Designing a nanobody against ribosomal protein L22

The target is bacterial 50S ribosomal protein L22: MVPTRRQRRRSEGSDMNAKATHYAAKCTPRKARLLRPLVKGKTAAAAVALLSAERRAGSVATIKLIKSAMAQLPKELAANAVVADLVVNEGPRRTTFMPRAQGRASPVTKKTSHLTVRLALG

The starting nanobody, numbered sequentially along its chain, is: QVQLQESGGGLVQAGGSLRLSCAAAGRTSNEKLGGWFRQAPGKEREFVGTMILSSGRIYYADSVKGRFIISRDNAKNTVYLQMNSLKPEDTAVYYCAAWLRNEETGEWDTYWGQGTQVTVSS

Folding the sequences together gives this model.
């Protein structure tokens, strides 16, 4: 069965789907997920203001994502954008080194996150 | 290029209803978005509500949720705003807007109607 033109458009459906993703943000998934209840349901402007005032791991990245997603909307609608979701996925781990005795170094693994913000109008 | 014409405005008693229409002409294909704004004297134009035409998703300003209903007639290329339980503070010139995506630049082109007056007396 060949899908209709409408079905294809819906499955591709991104016409007013303002989304932005930051890959491998320097914030653990656990800490980043704590941001979700702070921003979900707030206007984009209120979410930016709150994250600017409450400095937390991942706040700067999330502010940048919200602003990036707003830029994808017509200007007349961006003022009414609401944070519909903040999705946090585990990103690749990054390796740093800790100095040890006798000139040696040990690898230290740090978690990263893929952060995605989705705006809706409301 | 899209030409928009609002109709259906008028004088109505508080608690009453009006239905506004926004007819589009000159379109070659589907609009991506149809929306409603209003402007009271001496105030800036404010968002009322919008429909994402490809998905049918509808968003309203908090001040009108539950009282205003956006709908569409695809055959007539017309978007409607059903305004119920009208209040004196709803008095304004109502404008419809349409947005078309410029596929080459990725930017939105905004088209406005001329406006229709709605006056709600107490």
């Amino acid at each position: 069965m060949v899908p209709t033109r409408r079905q294809r458009r819906r499955s591709e459906g991104s016409d007013m789907n303002a989304k932005a993703t930051h890959y491998a943000a320097k914030c653990t998934p656990r800490k980043a997920r704590l941001l979700r209840p702070l921003v979900k349901g707030k206007t984009a402007a209120a979410a930016v203001a709150l994250l600017s005032a409450e400095r937390r791991a991942g706040s700067v990245a999330t502010i940048k994502l919200i602003k990036s997603a707003m830029a994808q909307l017509p200007k007349e609608l961006a003022a009414n954008a609401v944070v519909a979701d903040l999705v946090v996925n585990e990103g690749p781990r990054r390796t740093t080194f800790m100095p040890r005795a006798q000139g040696r170094a040990s690898p230290v693994t740090k978690k990263t996150s893929h952060l995605t913000v989705r705006l809706a109008l409301g | 290029q899209v030409q928009l014409q609002e109709s259906g405005g008028g004088l109505v008693q508080a608690g009453g209803s009006l239905r506004l229409s926004c007819a589009a002409a000159g379109r070659t294909s589907n609009e991506k978005l149809g929306g409603w704004f209003r402007q009271a004297p001496g105030k800036e134009r404010e968002f009322v509500g919008t429909m994402i035409l490809s998905s049918g998703r509808i968003y309203y300003a908090d001040s009108v949720k539950g009282r205003f209903i956006i709908s569409r007639d695809n055959a007539k290329n017309t978007v409607y705003l059903q305004m119920n339980s009208l209040k004196p503070e709803d008095t304004a010139v109502y404008y419809c807007a349409a947005w078309l995506r410029n596929e080459e630049t990725g930017e939105w082109d905004t088209y406005w109607g001329q406006g229709t007056q709605v006056t709600v007396s107490s």

All structures and binding outcomes here are computer predictions, not measurements.

What happens with Asn30Gln in the binder's CDR1, plus Trp99Tyr and Trp108Phe in CDR3?

Result: Predicted binding is much weaker, and the variant cannot be placed reliably. Asn30 has no stable contact to lose, but Trp99 lies against the target's Pro74 and Leu77 and hydrogen-bonds to Glu76. Trp108 covers the target's Met16, Leu73 and Pro74 and hydrogen-bonds to the Gln72 backbone. Shrinking both rings probably costs packing, though no single edit can be blamed.

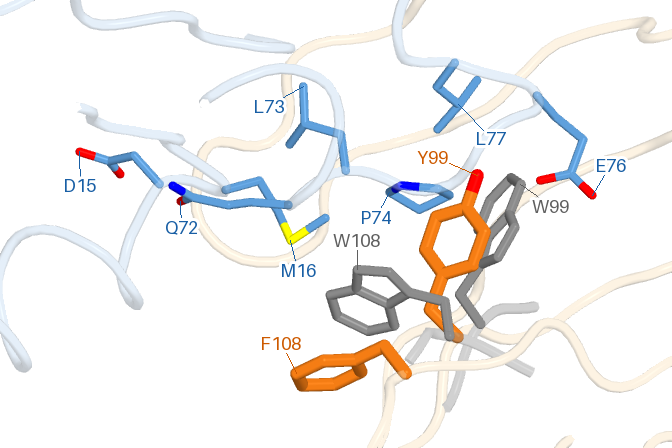
Trp99Tyr and Trp108Phe near target Met16 and Gln72 to Leu77, with old side chains gray, new ones orange and target residues blue. Each close-up shows one of several predicted models, with close polar atoms joined by dashes; the description keeps to bonds found in a majority of the models.

How about Leu33Pro in CDR1 with Ser54Asp in CDR2?

Result: Predicted binding is about the same, so the starting sequence remains the working design. Pro33 gives up leucine's contact with the target's Met16. Asp54 presses on the target's Asp15, which serine only grazed, bringing like charges together. Both look unfavorable, and the contacts do not explain the tolerance.

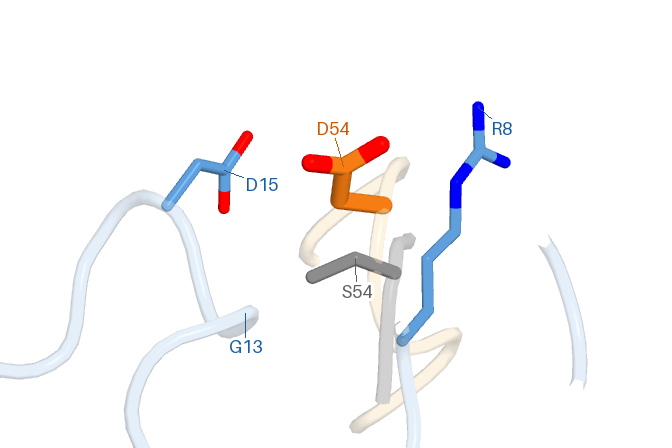
Ser54Asp with target Arg8, Gly13 and Asp15.

What do Asn30Leu and Lys32His in CDR1 do alongside Thr110Asp in CDR3?

Result: They are predicted to destabilize the complex greatly, leaving no dependable binding geometry. Neither CDR1 residue has a lasting target contact beforehand, whereas Thr110 hydrogen-bonds to the target's Glu76. Replacing that hydroxyl with a carboxylate could turn attraction into repulsion, though the edit is not tested alone.

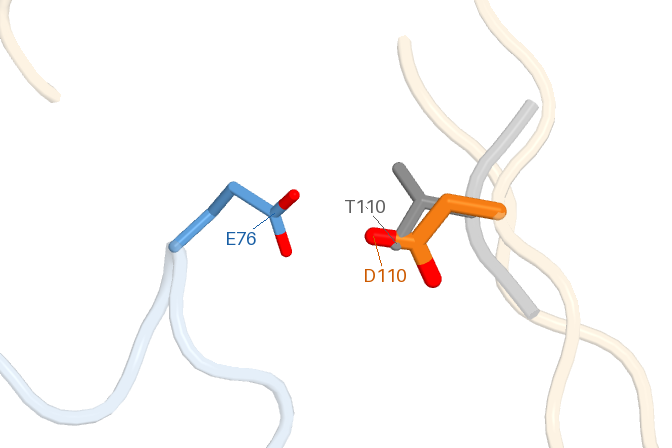
Thr110Asp, overlaid on the earlier pose, with target Glu76.

Does Leu33Val in CDR1 make a difference by itself?

Result: Predicted binding hardly moves, and Leu33 stays. The shorter valine still reaches the target's Met16, and the binder shifts so that its Phe37 and Thr50 meet the target's Leu77. Extra contacts do not necessarily bring a gain.

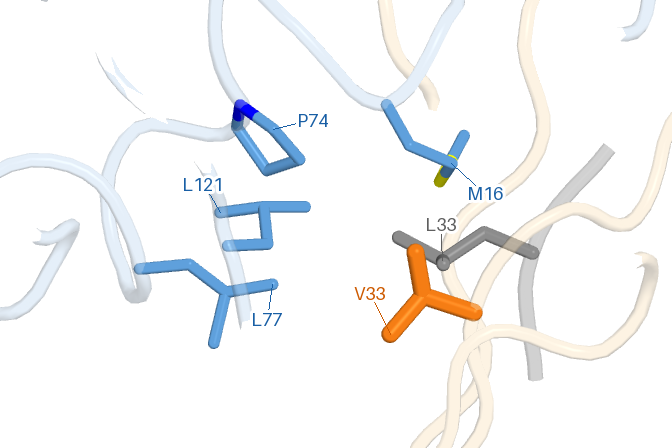
Leu33Val with target Met16, Pro74, Leu77 and Leu121.

What follows from Leu33Asp in CDR1, Ile52Asn in CDR2 and Trp108Ile in CDR3?

Result: Predicted binding falls sharply, with no trustworthy placement of the binder. All three original side chains touch the target's Met16. Making two polar and shrinking the third plausibly strips away the nonpolar surroundings that suit methionine.

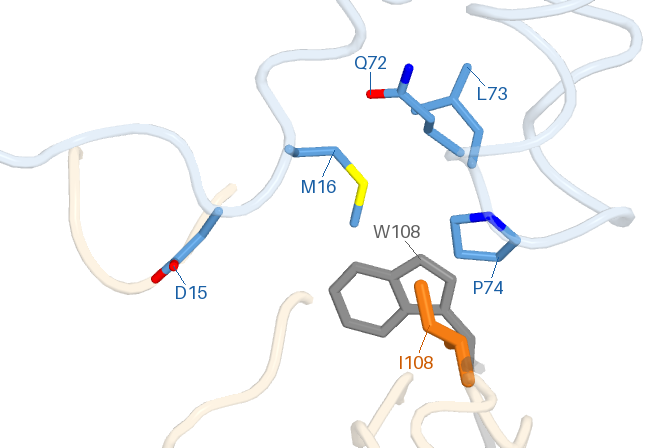
Trp108Ile, overlaid on the earlier pose, with target Asp15, Met16, Gln72, Leu73 and Pro74.

And Ile52Val and Tyr59Asp in CDR2, with Leu100Val in CDR3?

Result: Predicted binding is stronger, and this variant becomes the working design. Val52 keeps isoleucine's contact with the target's Met16. Tyr59 lay across the target's last residues, Ala120 to Gly122, while Asp59 only brushes Gly122. Position 100 has no persistent contact either way.

The binder also moves, bringing its Lys32 against Met16 and its Phe37 and Thr50 against Leu77. In this pose, its Lys32 and Arg101 form salt bridges with the target's Asp15. Removing the bulky tyrosine may allow a better fit, but the three edits share the credit.

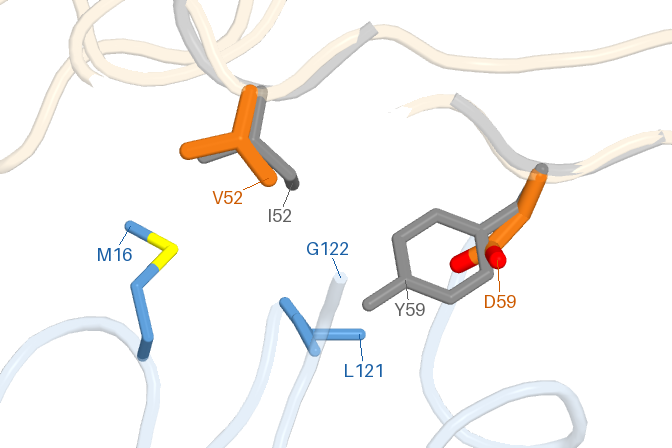
Ile52Val and Tyr59Asp with target Met16, Leu121 and Gly122, the old binder overlaid on the new pose.

How does the design respond to Lys32Ala and Leu33Val in CDR1, plus Arg101Glu in CDR3?

Result: The complex is predicted to be far less stable, and its arrangement becomes uncertain. Both of the binder's salt-bridge partners for the target's Asp15 disappear, one replaced by an acid. Leu33, now touching the target's Met16 and Leu77, is shortened too. Since valine there was tolerated earlier, the charge changes are the likelier cause.

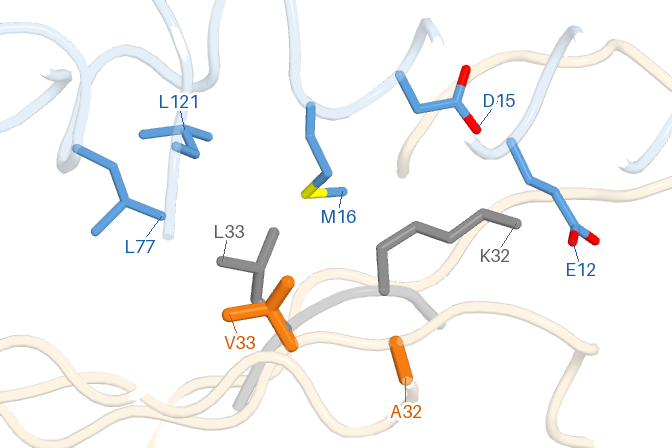
Lys32Ala and Leu33Val, overlaid on the earlier pose, with target Glu12, Asp15, Met16 and Leu77.

What is the effect of Trp99Phe alone in CDR3?

Result: Predicted binding is essentially unchanged, and the edit is not kept. Phenylalanine cannot make tryptophan's hydrogen bond to the target's Glu76, but it rests against Pro74, Glu76 and Leu77. The binder's Trp108 meanwhile loses touch with Met16. Packing seems to matter more at position 99 than that bond.

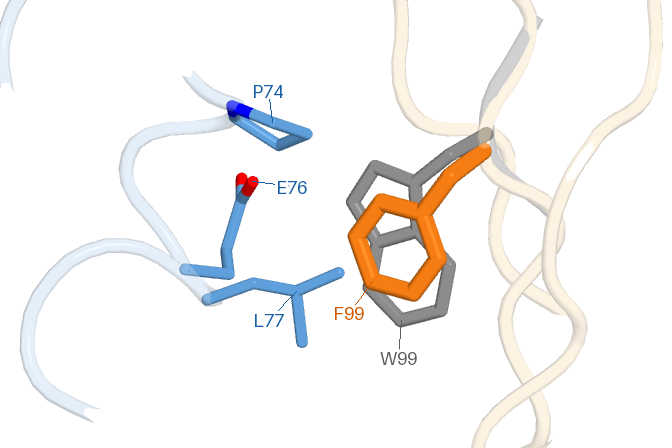
Trp99Phe with target Pro74, Glu76 and Leu77.

What about Trp108Tyr, also in CDR3?

Result: This step makes predicted binding much weaker. Tryptophan spans the target's Asp15, Met16, Leu73 and Pro74, while tyrosine reaches only Met16 and Pro74. The broad double ring appears necessary to bridge these two stretches of the target, which fits the earlier losses in variants carrying phenylalanine or isoleucine here.

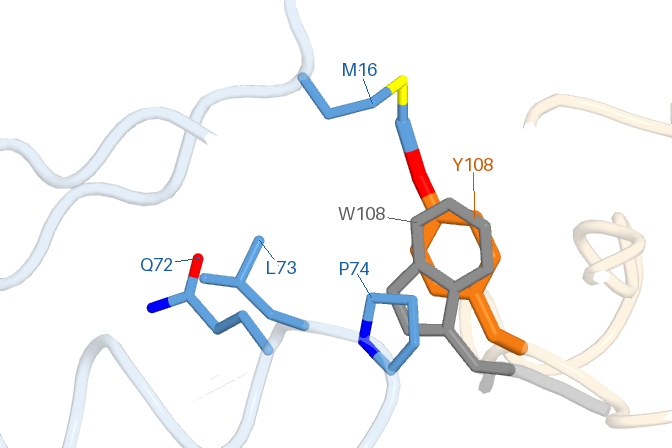
Trp108Tyr with target Met16, Gln72, Leu73 and Pro74, the old binder overlaid on the new pose.

Where does Arg101Asn in CDR3 lead?

Result: It is predicted to destabilize the complex. The short, neutral asparagine loses arginine's salt bridge and packing with the target's Asp15, and the binder's Trp108 slips off Asp15 too. A new hydrogen bond from the binder's Asp59 to the target's Gly122 backbone does not compensate. A long, positive side chain seems to suit position 101.

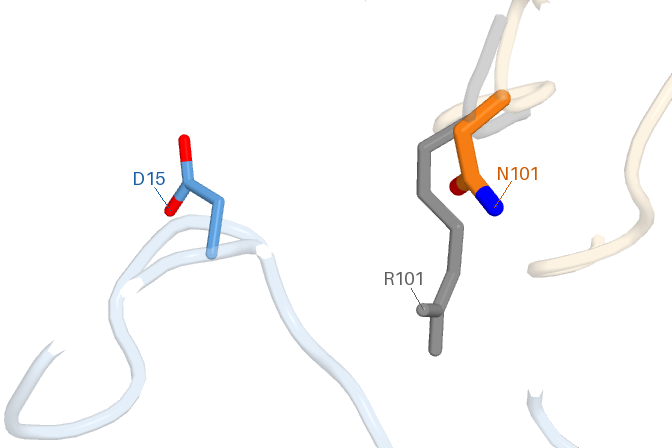
Arg101Asn with target Asp15.

How does Glu103Asp in CDR3 fare?

Result: There is no appreciable change in predicted binding, so Glu103 stays. The shorter acid no longer crowds the target's like-charged Asp15. However, the binder's Phe47 loses contact with Asn80 and its Trp108 with Asp15, perhaps cancelling any relief.

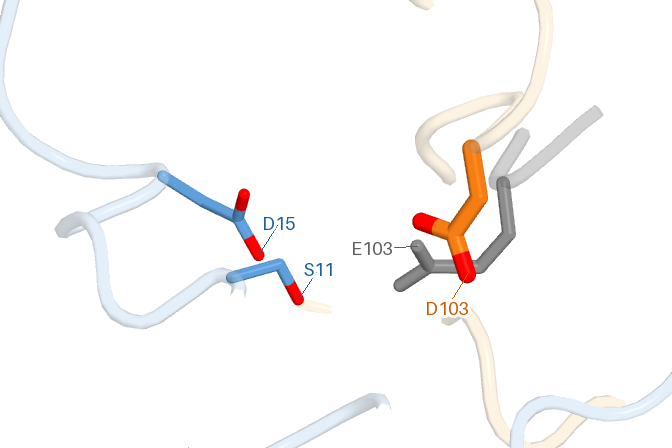
Glu103Asp with target Ser11 and Asp15.

What does Arg57Thr in CDR2 bring?

Result: The edit is predicted to stabilize the complex and joins the working design. Arginine touches the target's Gly122 and hydrogen-bonds to its backbone, while threonine keeps only the touch. The contacts do not explain the gain, although a long, flexible side chain may be costly to hold in place here.

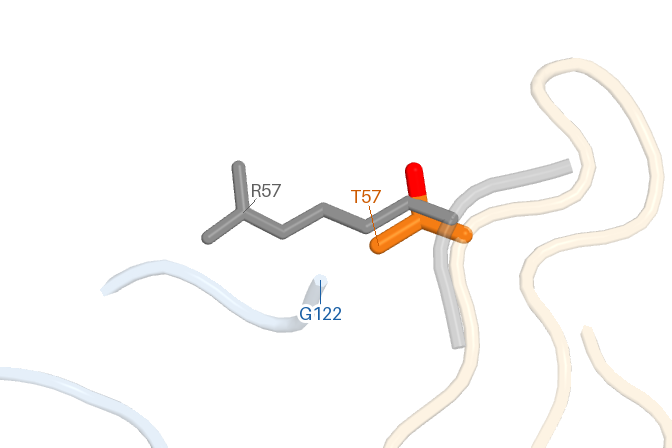
Arg57Thr with target Gly122.

What happens when Thr57Val in CDR2 joins Glu103Asp and Thr110Glu in CDR3?

Result: Predicted binding is far weaker, and no convincing complex emerges. Valine removes a hydroxyl beside the target's Gly122, and Glu103Asp, near Asp15, made little difference alone. Suspicion falls on Thr110Glu, which again puts an acid where the binder hydrogen-bonded to the target's Glu76, though it is not isolated.

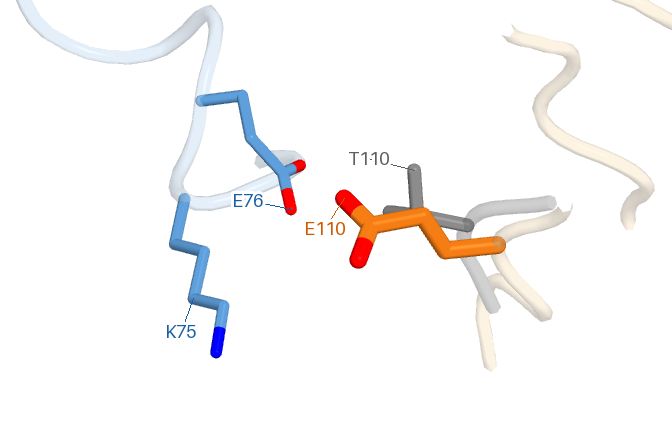
Thr110Glu, overlaid on the earlier pose, with target Lys75 and Glu76.

And Thr57Gly in CDR2 together with Trp99Phe in CDR3?

Result: Predicted binding is stronger, and both edits enter the working design. Phe99 again trades the hydrogen bond to the target's Glu76 for packing. Gly57 makes only glancing contact with the target's Gly122, but the binder's Asp59 now settles against that residue and hydrogen-bonds to its backbone. Trp99Phe alone was neutral in an earlier design, so glycine may help by making room, or the edits may cooperate.

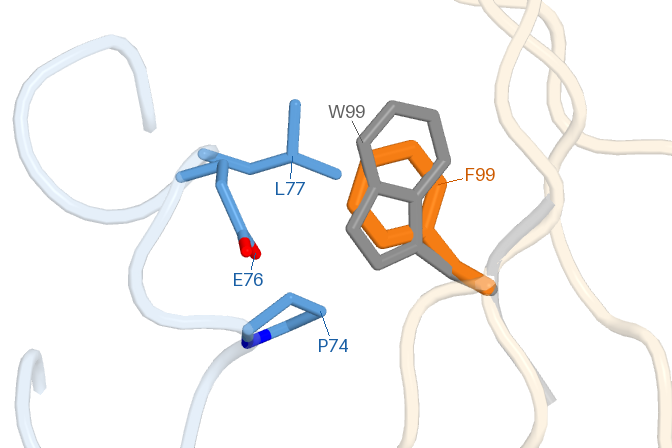
Trp99Phe with target Pro74, Glu76 and Leu77.

What does Phe99Tyr do in CDR3?

Result: Predicted binding drops steeply, and Phe99 stays. Tyrosine still touches the target's Pro74 and Leu77 but loses Glu76. The binder's Thr110 also lets go of Glu76, and its Lys32 loses the salt bridge to Asp15. Since tryptophan and phenylalanine are both tolerated, the trouble probably lies in accommodating the hydroxyl at the ring's tip.

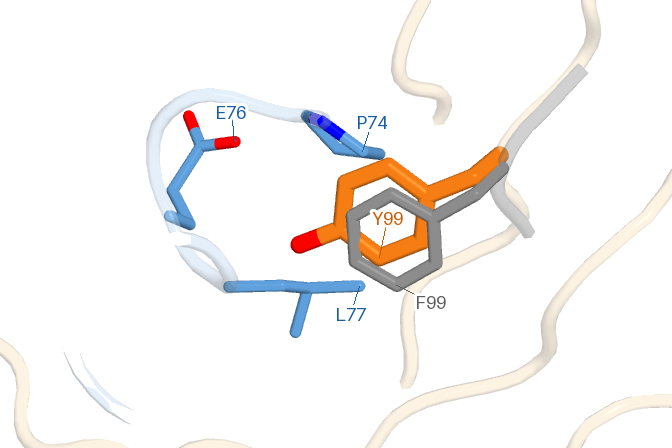
Phe99Tyr with target Pro74, Glu76 and Leu77.

The best design overall carries Ile52Val, Arg57Gly, Tyr59Asp, Trp99Phe and Leu100Val. Its predicted binding is much stronger than at the start, with moderate confidence in the modelled interface.

Its sequence is: QVQLQESGGGLVQAGGSLRLSCAAAGRTSNEKLGGWFRQAPGKEREFVGTMVLSSGGIDYADSVKGRFIISRDNAKNTVYLQMNSLKPEDTAVYYCAAFVRNEETGEWDTYWGQGTQVTVSS

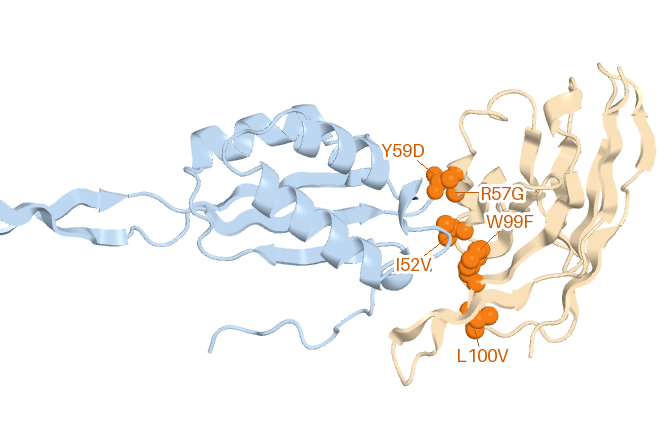
The final complex, with the target pale blue, the binder pale orange and side chains that differ from the start as orange spheres.

For this target, the predictions favor nonpolar cover over Met16 and the Leu73, Pro74 and Leu77 patch. The binder supplies it with tryptophan at 108 and phenylalanine or tryptophan at 99, supported by Leu33, Val52 and the framework's Phe37 and Phe47. The target's Asp15 is best met by positive side chains, as with the binder's Lys32 and Arg101, and its Glu76 by a neutral hydrogen-bond donor such as Thr110. Near the target's terminal Gly122, the predictions favor a small residue at binder position 57, with Asp59 reaching the backbone.

They argue against a smaller side chain at binder position 108, tyrosine at 99 and losing the positive charge at 101. On the less direct evidence of combined edits, they also discourage acids at 110 and polar replacements in the cluster around the target's Met16.